# Changing the loops of a nanobody against a YlbF family regulator

The starting design was a 119-residue nanobody (VHH) with no reliably predicted placement on its target, a YlbF family regulator from Bacillota. All structures and binding verdicts here were computed rather than measured.

Target sequence, possibly one domain of the protein: MEELLKKKLEAAMEMKNFTEEIRSLSPKTDYDKINSMLDERQVRIENINAINEEIKKKEELYSKFGEFGKFDYLKKEIREVFKETAEIDNLIRKNLNDELKNVKSILNQPEEPTRLINIKA

Starting nanobody: EVQLVESGGGLVQAGGSLRLSCAASGFTFSEKRMGWYRQAPGKQRVVVASISSVGYPNYANSVKGRFTISRDNAKNTVYLQMNSLKPEDTAVYYCARNMFSAYGKDDSWGQGTQVTVSS

A model of the two together, with the target as the first chain:
């Protein structure tokens, strides 16, 4: 159990770090790169899900023998890391949505002579 | 009470090295994530490096490959080895027990230790 919780904590820390790298990018210049990295992050999510499946198997066995609370600090740290990652992800989503609204506003402007010249290509 | 005491700062030339230390007391050190923040003049405090309770490190992109965070649970101490220092590393460096203080309410901090990198 302890080794699986340590593996999960390490994977959670890796996913947080990768998510922070995505946040450091600008949606204006890196919109496609951000979306590509979010897709790449899926591999880290799948690894965590596989670790969770192994933990569930062990928890079912150990819950019958009453070994509780011994690893609560690891579970707490993992929850904190996921909460932090979710907060970063919310900032990424907000920034992407703000850029989408900005692009829609530019495309809906009715008359810009320089834009008409640029568009004819 | 929780105490975090940073040391090891100083004046160093670009390309040089420093080792920061953080002595911790008043909590179960081996069960807590620890880390280093820095604050340059007129700027927000930002994360530099963190180390999980199991010793897994994370680094800001700006310091990857140059800085190494470590912990000694027997001494209740966190270290930051800083190599290949640059003028942009000039800041007050803070040890912290909760590495997401920059995104929420602050946890306990020390007074910090000044690092100054001259060109």
């Amino acid at each position: 159990m302890e080794e699986l919780l340590k593996k999960k904590l390490e994977a959670a820390m890796e996913m947080k770090n990768f998510t922070e790298e995505i946040r450091s990018l600008s949606p204006k210049t890196d919109y496609d790169k951000i979306n590509s990295m979010l897709d790449e992050r899926q591999v880290r999510i799948e690894n965590i899900n596989a670790i969770n499946e192994e933990i569930k198997k062990k928890e079912e066995l150990y819950s019958k023998f009453g070994e509780f609370g011994k690893f609560d600090y690891l579970k707490k740290e993992i929850r904190e890391v996921f909460k932090e990652t979710a907060e970063i992800d919310n900032l990424i989503r907000k920034n992407l949505n703000d850029e989408l609204k900005n692009v829609k506003s530019i495309l809906n402007q009715p008359e810009e002579p320089t834009r008409l010249i640029n568009i004819k290509a | 009470e929780v105490q975090l005491v940073e040391s090891g700062g100083g004046l160093v030339q670009a390309g040089g090295s420093l080792r920061l230390s953080c002595a911790a007391s008043g909590f179960t050190f081996s069960e807590k994530r620890m880390g280093w923040y820095r604050q340059a003049p007129g700027k927000q405090r930002v994360v530099v490096a963190s180390i999980s309770s199991v010793g897994y490190p994370n680094y800001a992109n700006s310091v990857k490959g140059r800085f190494t965070i470590s912990r000694d649970n027997a001494k209740n101490t966190v270290y930051l080895q800083m190599n290949s220092l640059k003028p942009e590393d000039t800041a007050v460096y803070y040890c912290a027990r909760n590495m997401f203080s920059a995104y929420g309410k602050d946890d306990s901090w020390g007074q910090g230790t000044q690092v100054t990198v001259s060109s």

Numbering is sequential along each chain and follows no antibody scheme. Every change was to the nanobody, and each mutant was built on the running best.

## Ser52 to Arg, Tyr56 to Trp, Tyr103 to Phe

Modelled with the target, this mutant was seemingly a weaker binder than the start. It added charge and bulk to CDR2 and removed a CDR3 hydroxyl. Neither design had a dependable pose to explain the drop.

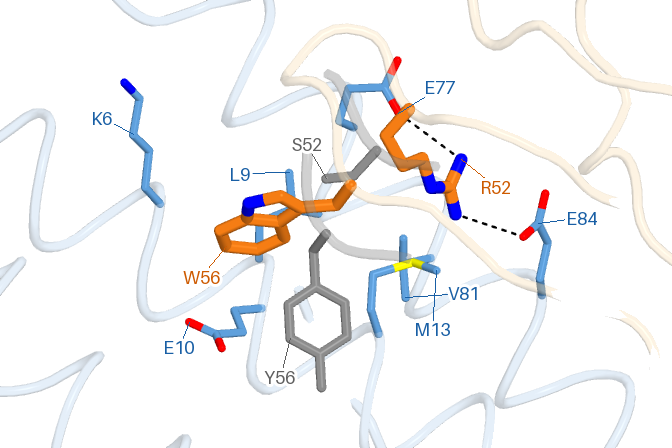
Tyr56 to Trp and Ser52 to Arg, with old side chains gray, new ones orange, and target residues including Leu9, Met13 and Glu77 blue. In every panel, a dashed line is a polar contact in that particular model; the text follows the consensus of the predictions, so the two can differ.

## Arg33 to Gly, Ser53 to Gly

The predicted grip on the target loosened. Glycines in CDR1 and CDR2 removed a positive charge and may have made the loops floppier, but the placement remained uncertain.

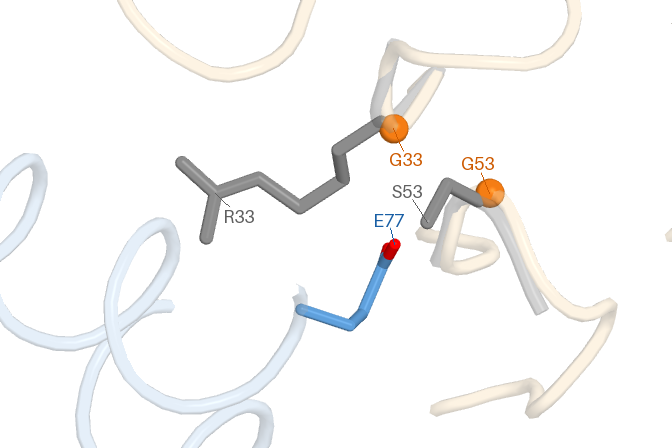
Ser53 to Gly and Arg33 to Gly with target Glu77, the old binder overlaid on the new pose.

## Val54 to His, Asn98 to Glu

Computed binding was impaired. CDR2 lost a small hydrophobic side chain and CDR3 gained an acid, with no trustworthy contacts to show which mattered.

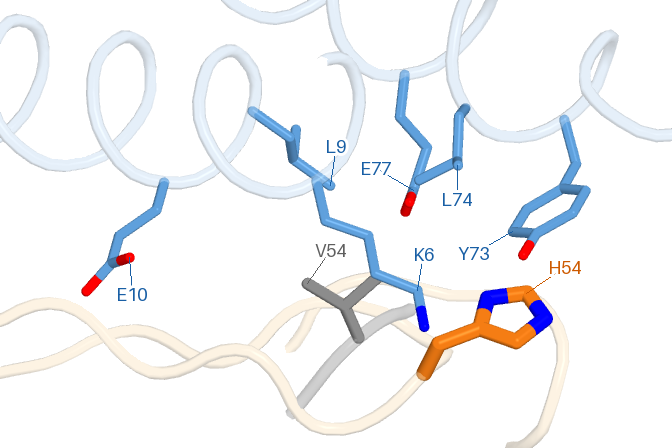
Val54 to His with target Leu9, Tyr73 and Leu74.

## Phe100 to Trp, Tyr103 to Trp

This mutant also looked weaker in the model. Larger CDR3 rings did not settle the nanobody onto a site, and the start remained the running best.

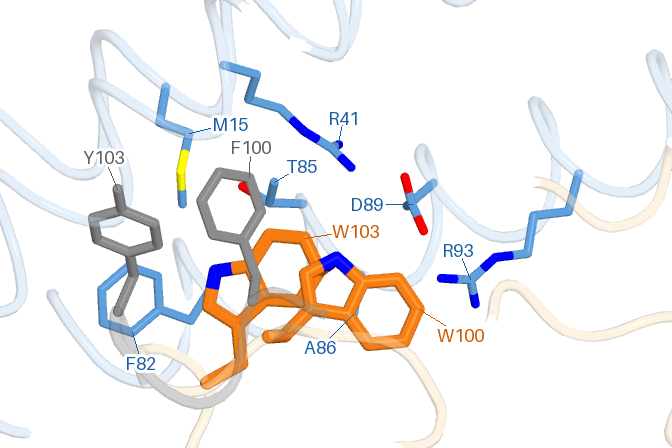
Phe100 to Trp and Tyr103 to Trp with target Met15, Phe82 and Asp89, the old binder overlaid on the new pose.

## Ser53 to Lys, Met99 to Gly

The predicted grip tightened greatly, and both changes were carried forward. A credible pose emerged in which Lys53 of CDR2 lay against target Glu77, made a backbone hydrogen bond with it, and formed a salt bridge with target Glu80. Gly99 in CDR3 only grazed target Lys16 and Glu84.

Lysine plausibly suited this acidic stretch of helix, while glycine may have given CDR3 room to fit. Neither change was tested alone.

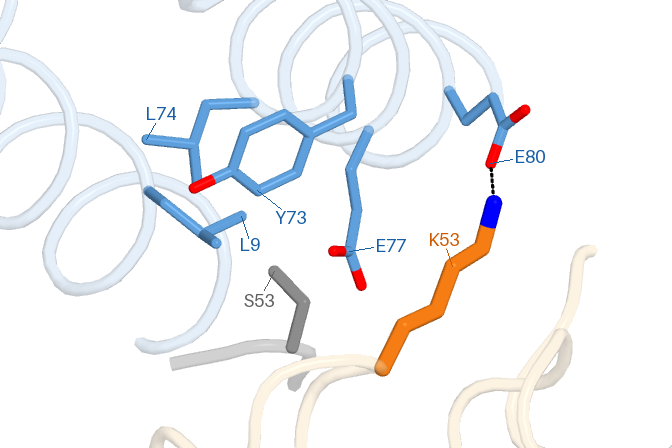
Ser53 to Lys with target Tyr73, Glu77 and Glu80.

## Arg33 to Lys, Ile51 to Phe, Tyr56 to His

Predicted binding was severely impaired, and the pose became unreliable. Arg33 in CDR1 had formed salt bridges with target Glu77, Glu80 and Glu84. In CDR2, Ile51 had brushed target Met13, and Tyr56 had rested on target Lys6 and Leu9. Lysine keeps the charge but may not span those acids as arginine's broad tip did, although the other changes could equally be responsible.

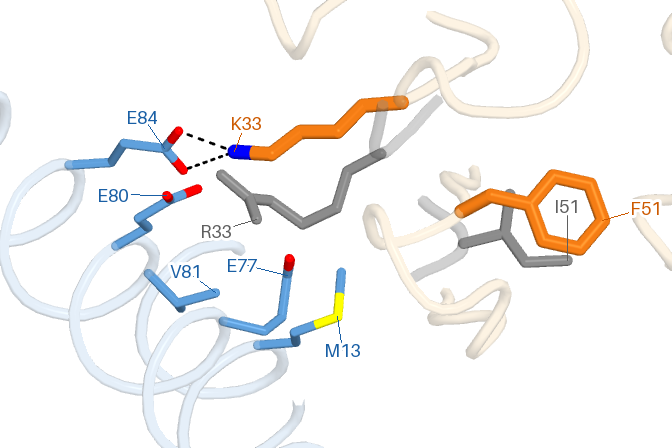
Arg33 to Lys and Ile51 to Phe with target Met13, Glu77, Glu80 and Glu84.

## Ser50 to Val, Phe100 to Asn

In the modelled complex, this mutant appeared far weaker and lost its defined placement. Ser50 in CDR2 had lightly touched target Met13, while Phe100 in CDR3 had lain against target Glu84 and Glu87. Branched valine may have crowded the interface, or asparagine may have supplied too little nonpolar surface.

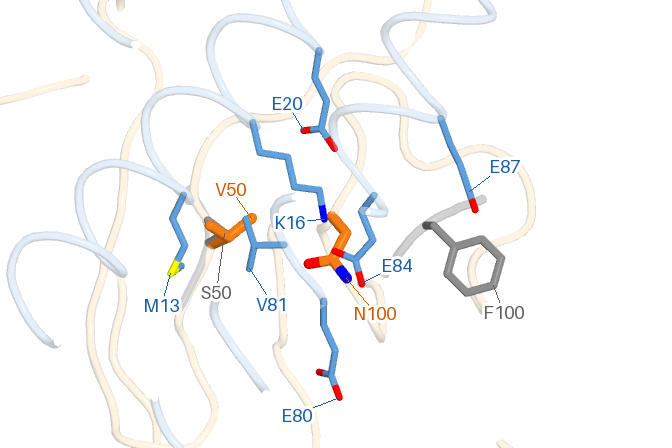
Ser50 to Val and Phe100 to Asn, overlaid on the earlier pose, with target Met13, Glu84 and Glu87.

## Ser52 to Arg, Gly99 to Leu, Tyr103 to His

The computed grip loosened sharply, leaving no convincing pose. Ser52 in CDR2 had sat against target Met13, and Tyr103 in CDR3 against target Arg23. Enlarging both Ser52 and Gly99 may have overfilled the space between nanobody and target.

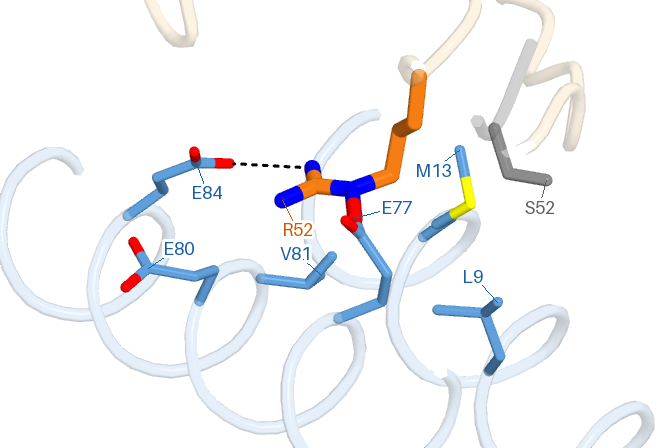
Ser52 to Arg with target Leu9, Met13 and Glu77.

## Ser52 to His, Lys53 to Arg, Phe100 to Tyr

Binding was predicted to suffer. His52 added contact with target Leu9 and a hydrogen bond to target Glu77, but Arg53 lost the salt bridge to target Glu80, and Tyr100 found no lasting contact. The nanobody's Arg33 also lost its bridge to that glutamate, and its Val54 left target Tyr73. These losses apparently outweighed the gains.

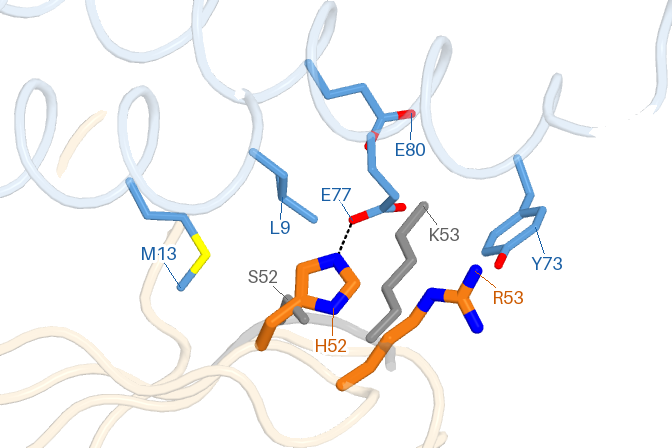
Ser52 to His and Lys53 to Arg with target Met13, Glu77 and Glu80.

## Asn98 to Glu, Gly99 to Arg

This CDR3 mutant was seemingly a weaker binder when modelled. Glu98 replaced a hydrogen bond to target Lys16 with a salt bridge, Arg99 paired with target Glu87, and nearby Ser101 gained a hydrogen bond to target Glu20. Glu98 did approach the like-charged target Glu84, but these mostly favorable contacts do not explain the decline.

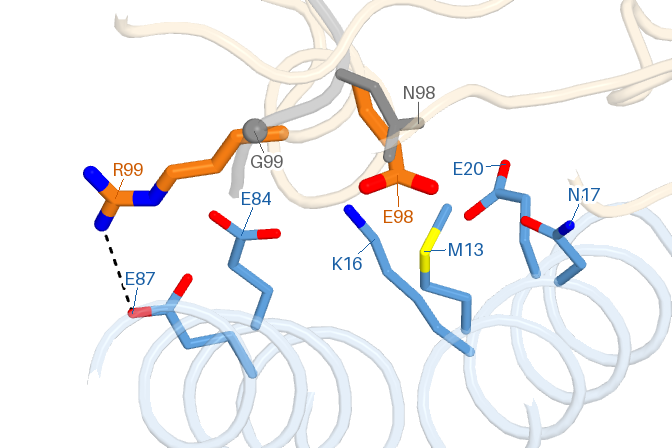
Asn98 to Glu and Gly99 to Arg with target Lys16, Glu84 and Glu87.

## Tyr56 to Asp, Asn58 to Ile, Ser101 to Arg

The modelled grip became much looser and the placement uncertain. In CDR2, Tyr56 had covered target Lys6 and Leu9, and Asn58 had met target Met13 and Glu14. Ser101 in CDR3 had lacked a stable partner. A charged aspartate beside the target's leucine is one possible cause.

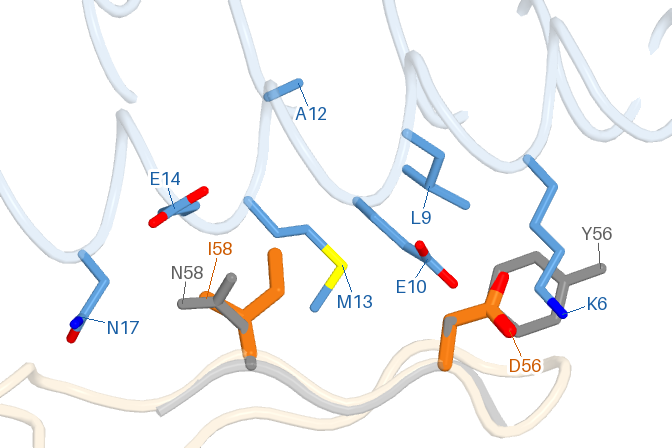
Tyr56 to Asp and Asn58 to Ile, overlaid on the earlier pose, with target Lys6, Leu9 and Met13.

## Tyr56 to Ile, Phe100 to Pro

Predicted binding improved, making this the running best. Ile56 kept the packing against target Lys6 and Leu9 and extended it to target Glu10. Pro100 touched target Glu84 and Glu87, as phenylalanine had. Neither position seemed to need an aromatic ring: isoleucine may have fitted the helix better, and proline may have stiffened CDR3.

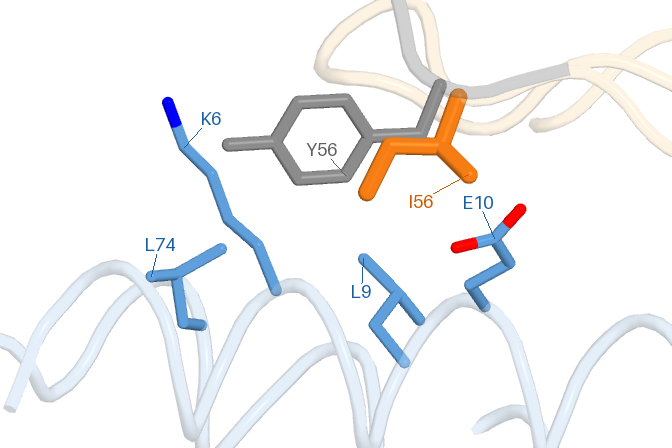
Tyr56 to Ile with target Lys6, Leu9 and Glu10.

## Asn58 to Ser, Gly104 to Ser

Modelled in complex, this mutant seemed about as good a binder and was not kept. Ser58 gave up packing against target Glu14 and Asn17 but still hydrogen-bonded to the latter and touched target Met13, which may have sufficed. The nanobody's Ser52 gained contact with target Leu9, while CDR3 position 104 had no consistent partner either way.

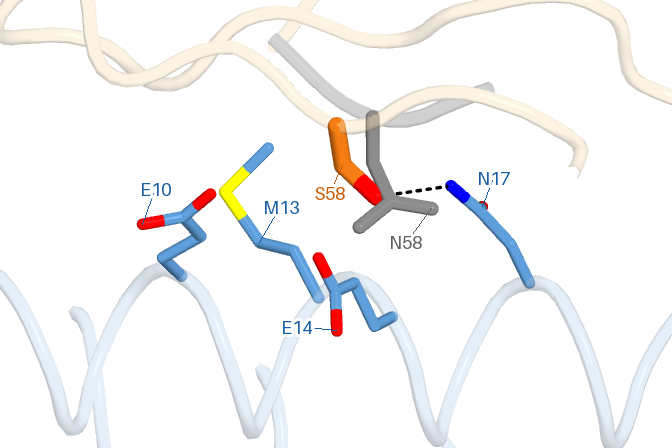
Asn58 to Ser with target Met13, Glu14 and Asn17.

## Lys53 to His, Asn98 to Arg

The predicted grip slackened greatly. His53 still engaged target Glu77, but this shorter, mostly neutral side chain lost the bridge to target Glu80. Arg98 paired with target Glu20, yet put positive charge beside target Lys16, formerly a hydrogen-bond partner. Pro100 also lifted off target Glu84 and Glu87. Poorer charge matching in either loop could have contributed.

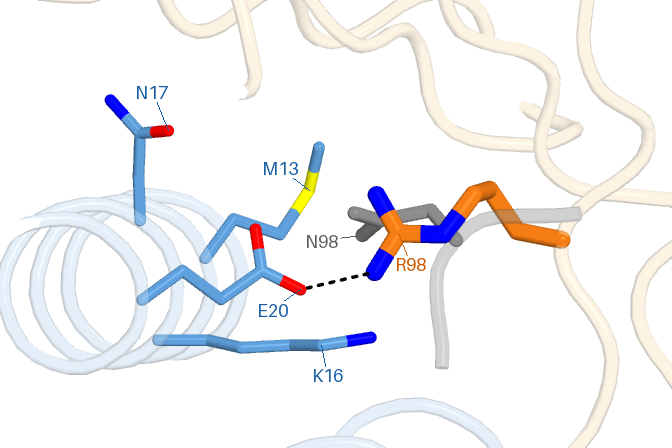
Asn98 to Arg with target Lys16 and Glu20.

## Asn58 to Ser, Asn98 to Glu, Ser101 to Gly

Computed binding improved, and all three changes joined the running best. Ser58 retained the hydrogen bond to target Asn17. Glu98 exchanged hydrogen bonds with target Lys16 and Glu20 for a salt bridge to that lysine, though it lay near target Glu84. Gly101 made a new backbone hydrogen bond to target Glu87.

Elsewhere, framework Tyr37 met target Glu20, Pro100 traded target Glu87 for Glu80 and Lys83, and the nanobody's Lys64 lost its bridge to target Glu14. Ser58 and Glu98 had each appeared earlier without a gain, so the flexible Gly101 or the combination may have mattered.

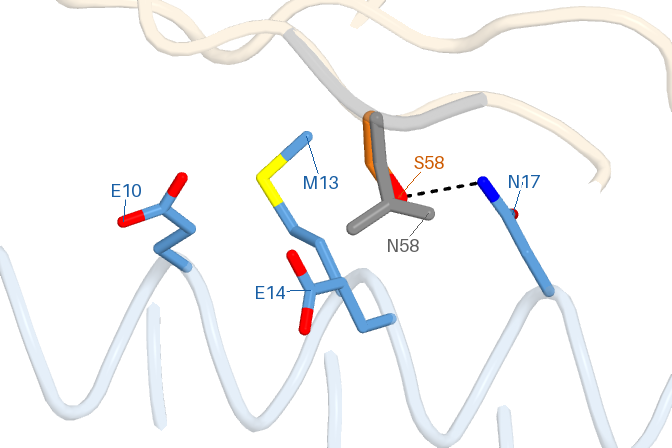
Asn58 to Ser with target Glu10, Met13 and Asn17.

## Ala102 to Arg, Lys105 to Ser

This CDR3 mutant looked essentially no different as a binder in the model and was set aside. Unlike the unengaged alanine, Arg102 bridged to target Glu20 and Glu84, though close to target Lys16. Meanwhile, Arg33 lost its bridge to target Glu80 and Pro100 left target Glu84, perhaps cancelling the gain. Position 105 made no sustained contact.

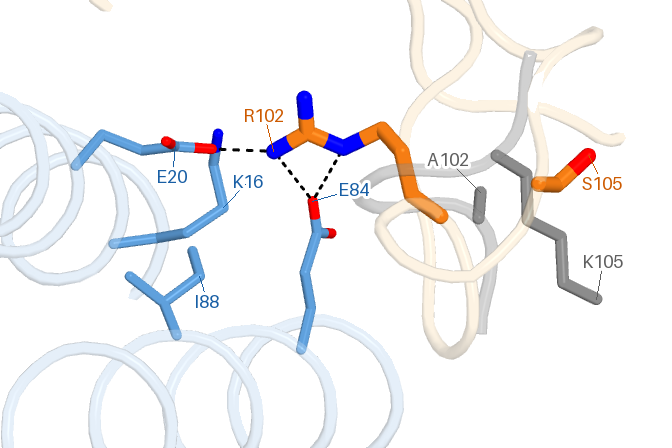
Ala102 to Arg and Lys105 to Ser with target Lys16, Glu20 and Glu84.

## Lys53 to Leu, Ser58 to Arg

The computed grip loosened drastically, and the pose could no longer be trusted. Leucine cannot reproduce lysine's salt bridge with target Glu80, and arginine may have been too large for serine's place beside target Met13 and Asn17.

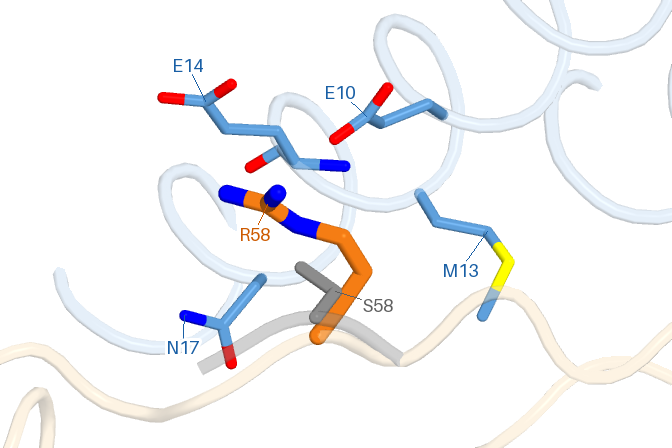
Ser58 to Arg with target Met13, Glu14 and Asn17.

## Glu31 to Asn, Lys105 to Ser

Predicted binding was roughly preserved, and the running best stood. Neither position, in CDR1 and CDR3 respectively, engaged the target steadily before or after. The nanobody's Arg33 lost packing against target Glu77, and its Ser50 lost a hydrogen bond to target Asn17, at little apparent cost.

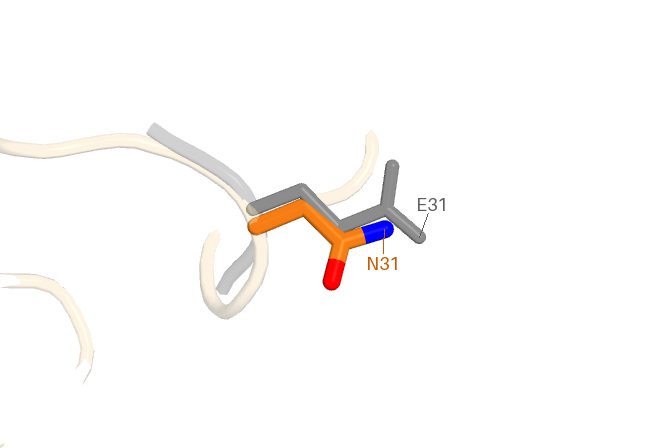
Glu31 to Asn, with no target residue near enough to draw.

## The overall best design and what the target wants

The best design combined Ser53 to Lys, Tyr56 to Ile, Asn58 to Ser, Asn98 to Glu, Met99 to Gly, Phe100 to Pro and Ser101 to Gly. It had a confidently modelled interface and was predicted to bind far better than the start.

Final sequence: EVQLVESGGGLVQAGGSLRLSCAASGFTFSEKRMGWYRQAPGKQRVVVASISKVGIPSYANSVKGRFTISRDNAKNTVYLQMNSLKPEDTAVYYCAREGPGAYGKDDSWGQGTQVTVSS

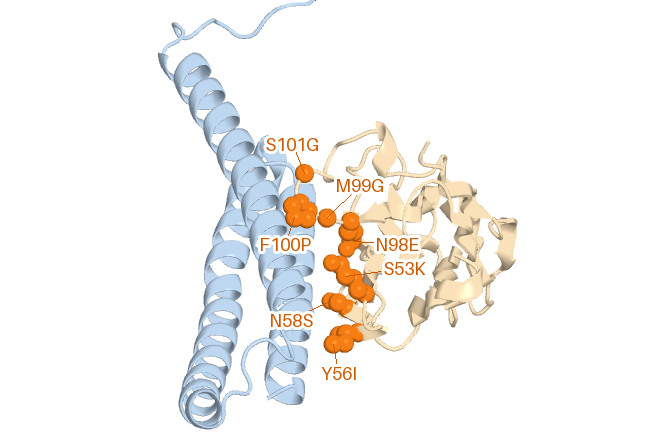
The final complex, with the target pale blue, the nanobody pale orange and changed side chains as orange spheres.

The predictions favor positive charge facing the target's Glu77, Glu80 and Glu84, supplied by the binder's Arg33 and Lys53. They also favor compact CDR2 side chains: nonpolar Val54 against target Tyr73 and Leu74, Ile56 against target Leu9, and serines at 50, 52 and 58 around target Met13 and Asn17.

In CDR3, the favored arrangement pairs Glu98 with target Lys16, follows it with Gly99, Pro100 and Gly101, and lays Tyr103 across target Glu20, Arg23, Ile88 and Leu91. Framework residues 37 and 44 to 47 add contact along the target helix from Asn17 to Ser24.

Because changes came in groups, the cautions are inferences. The predictions argue against replacing the binder's Arg33 or Lys53, enlarging positions 52, 58 or 99, or putting small polar side chains at 56 or 100. They also give little reason to add a salt bridge if existing contacts are lost in exchange.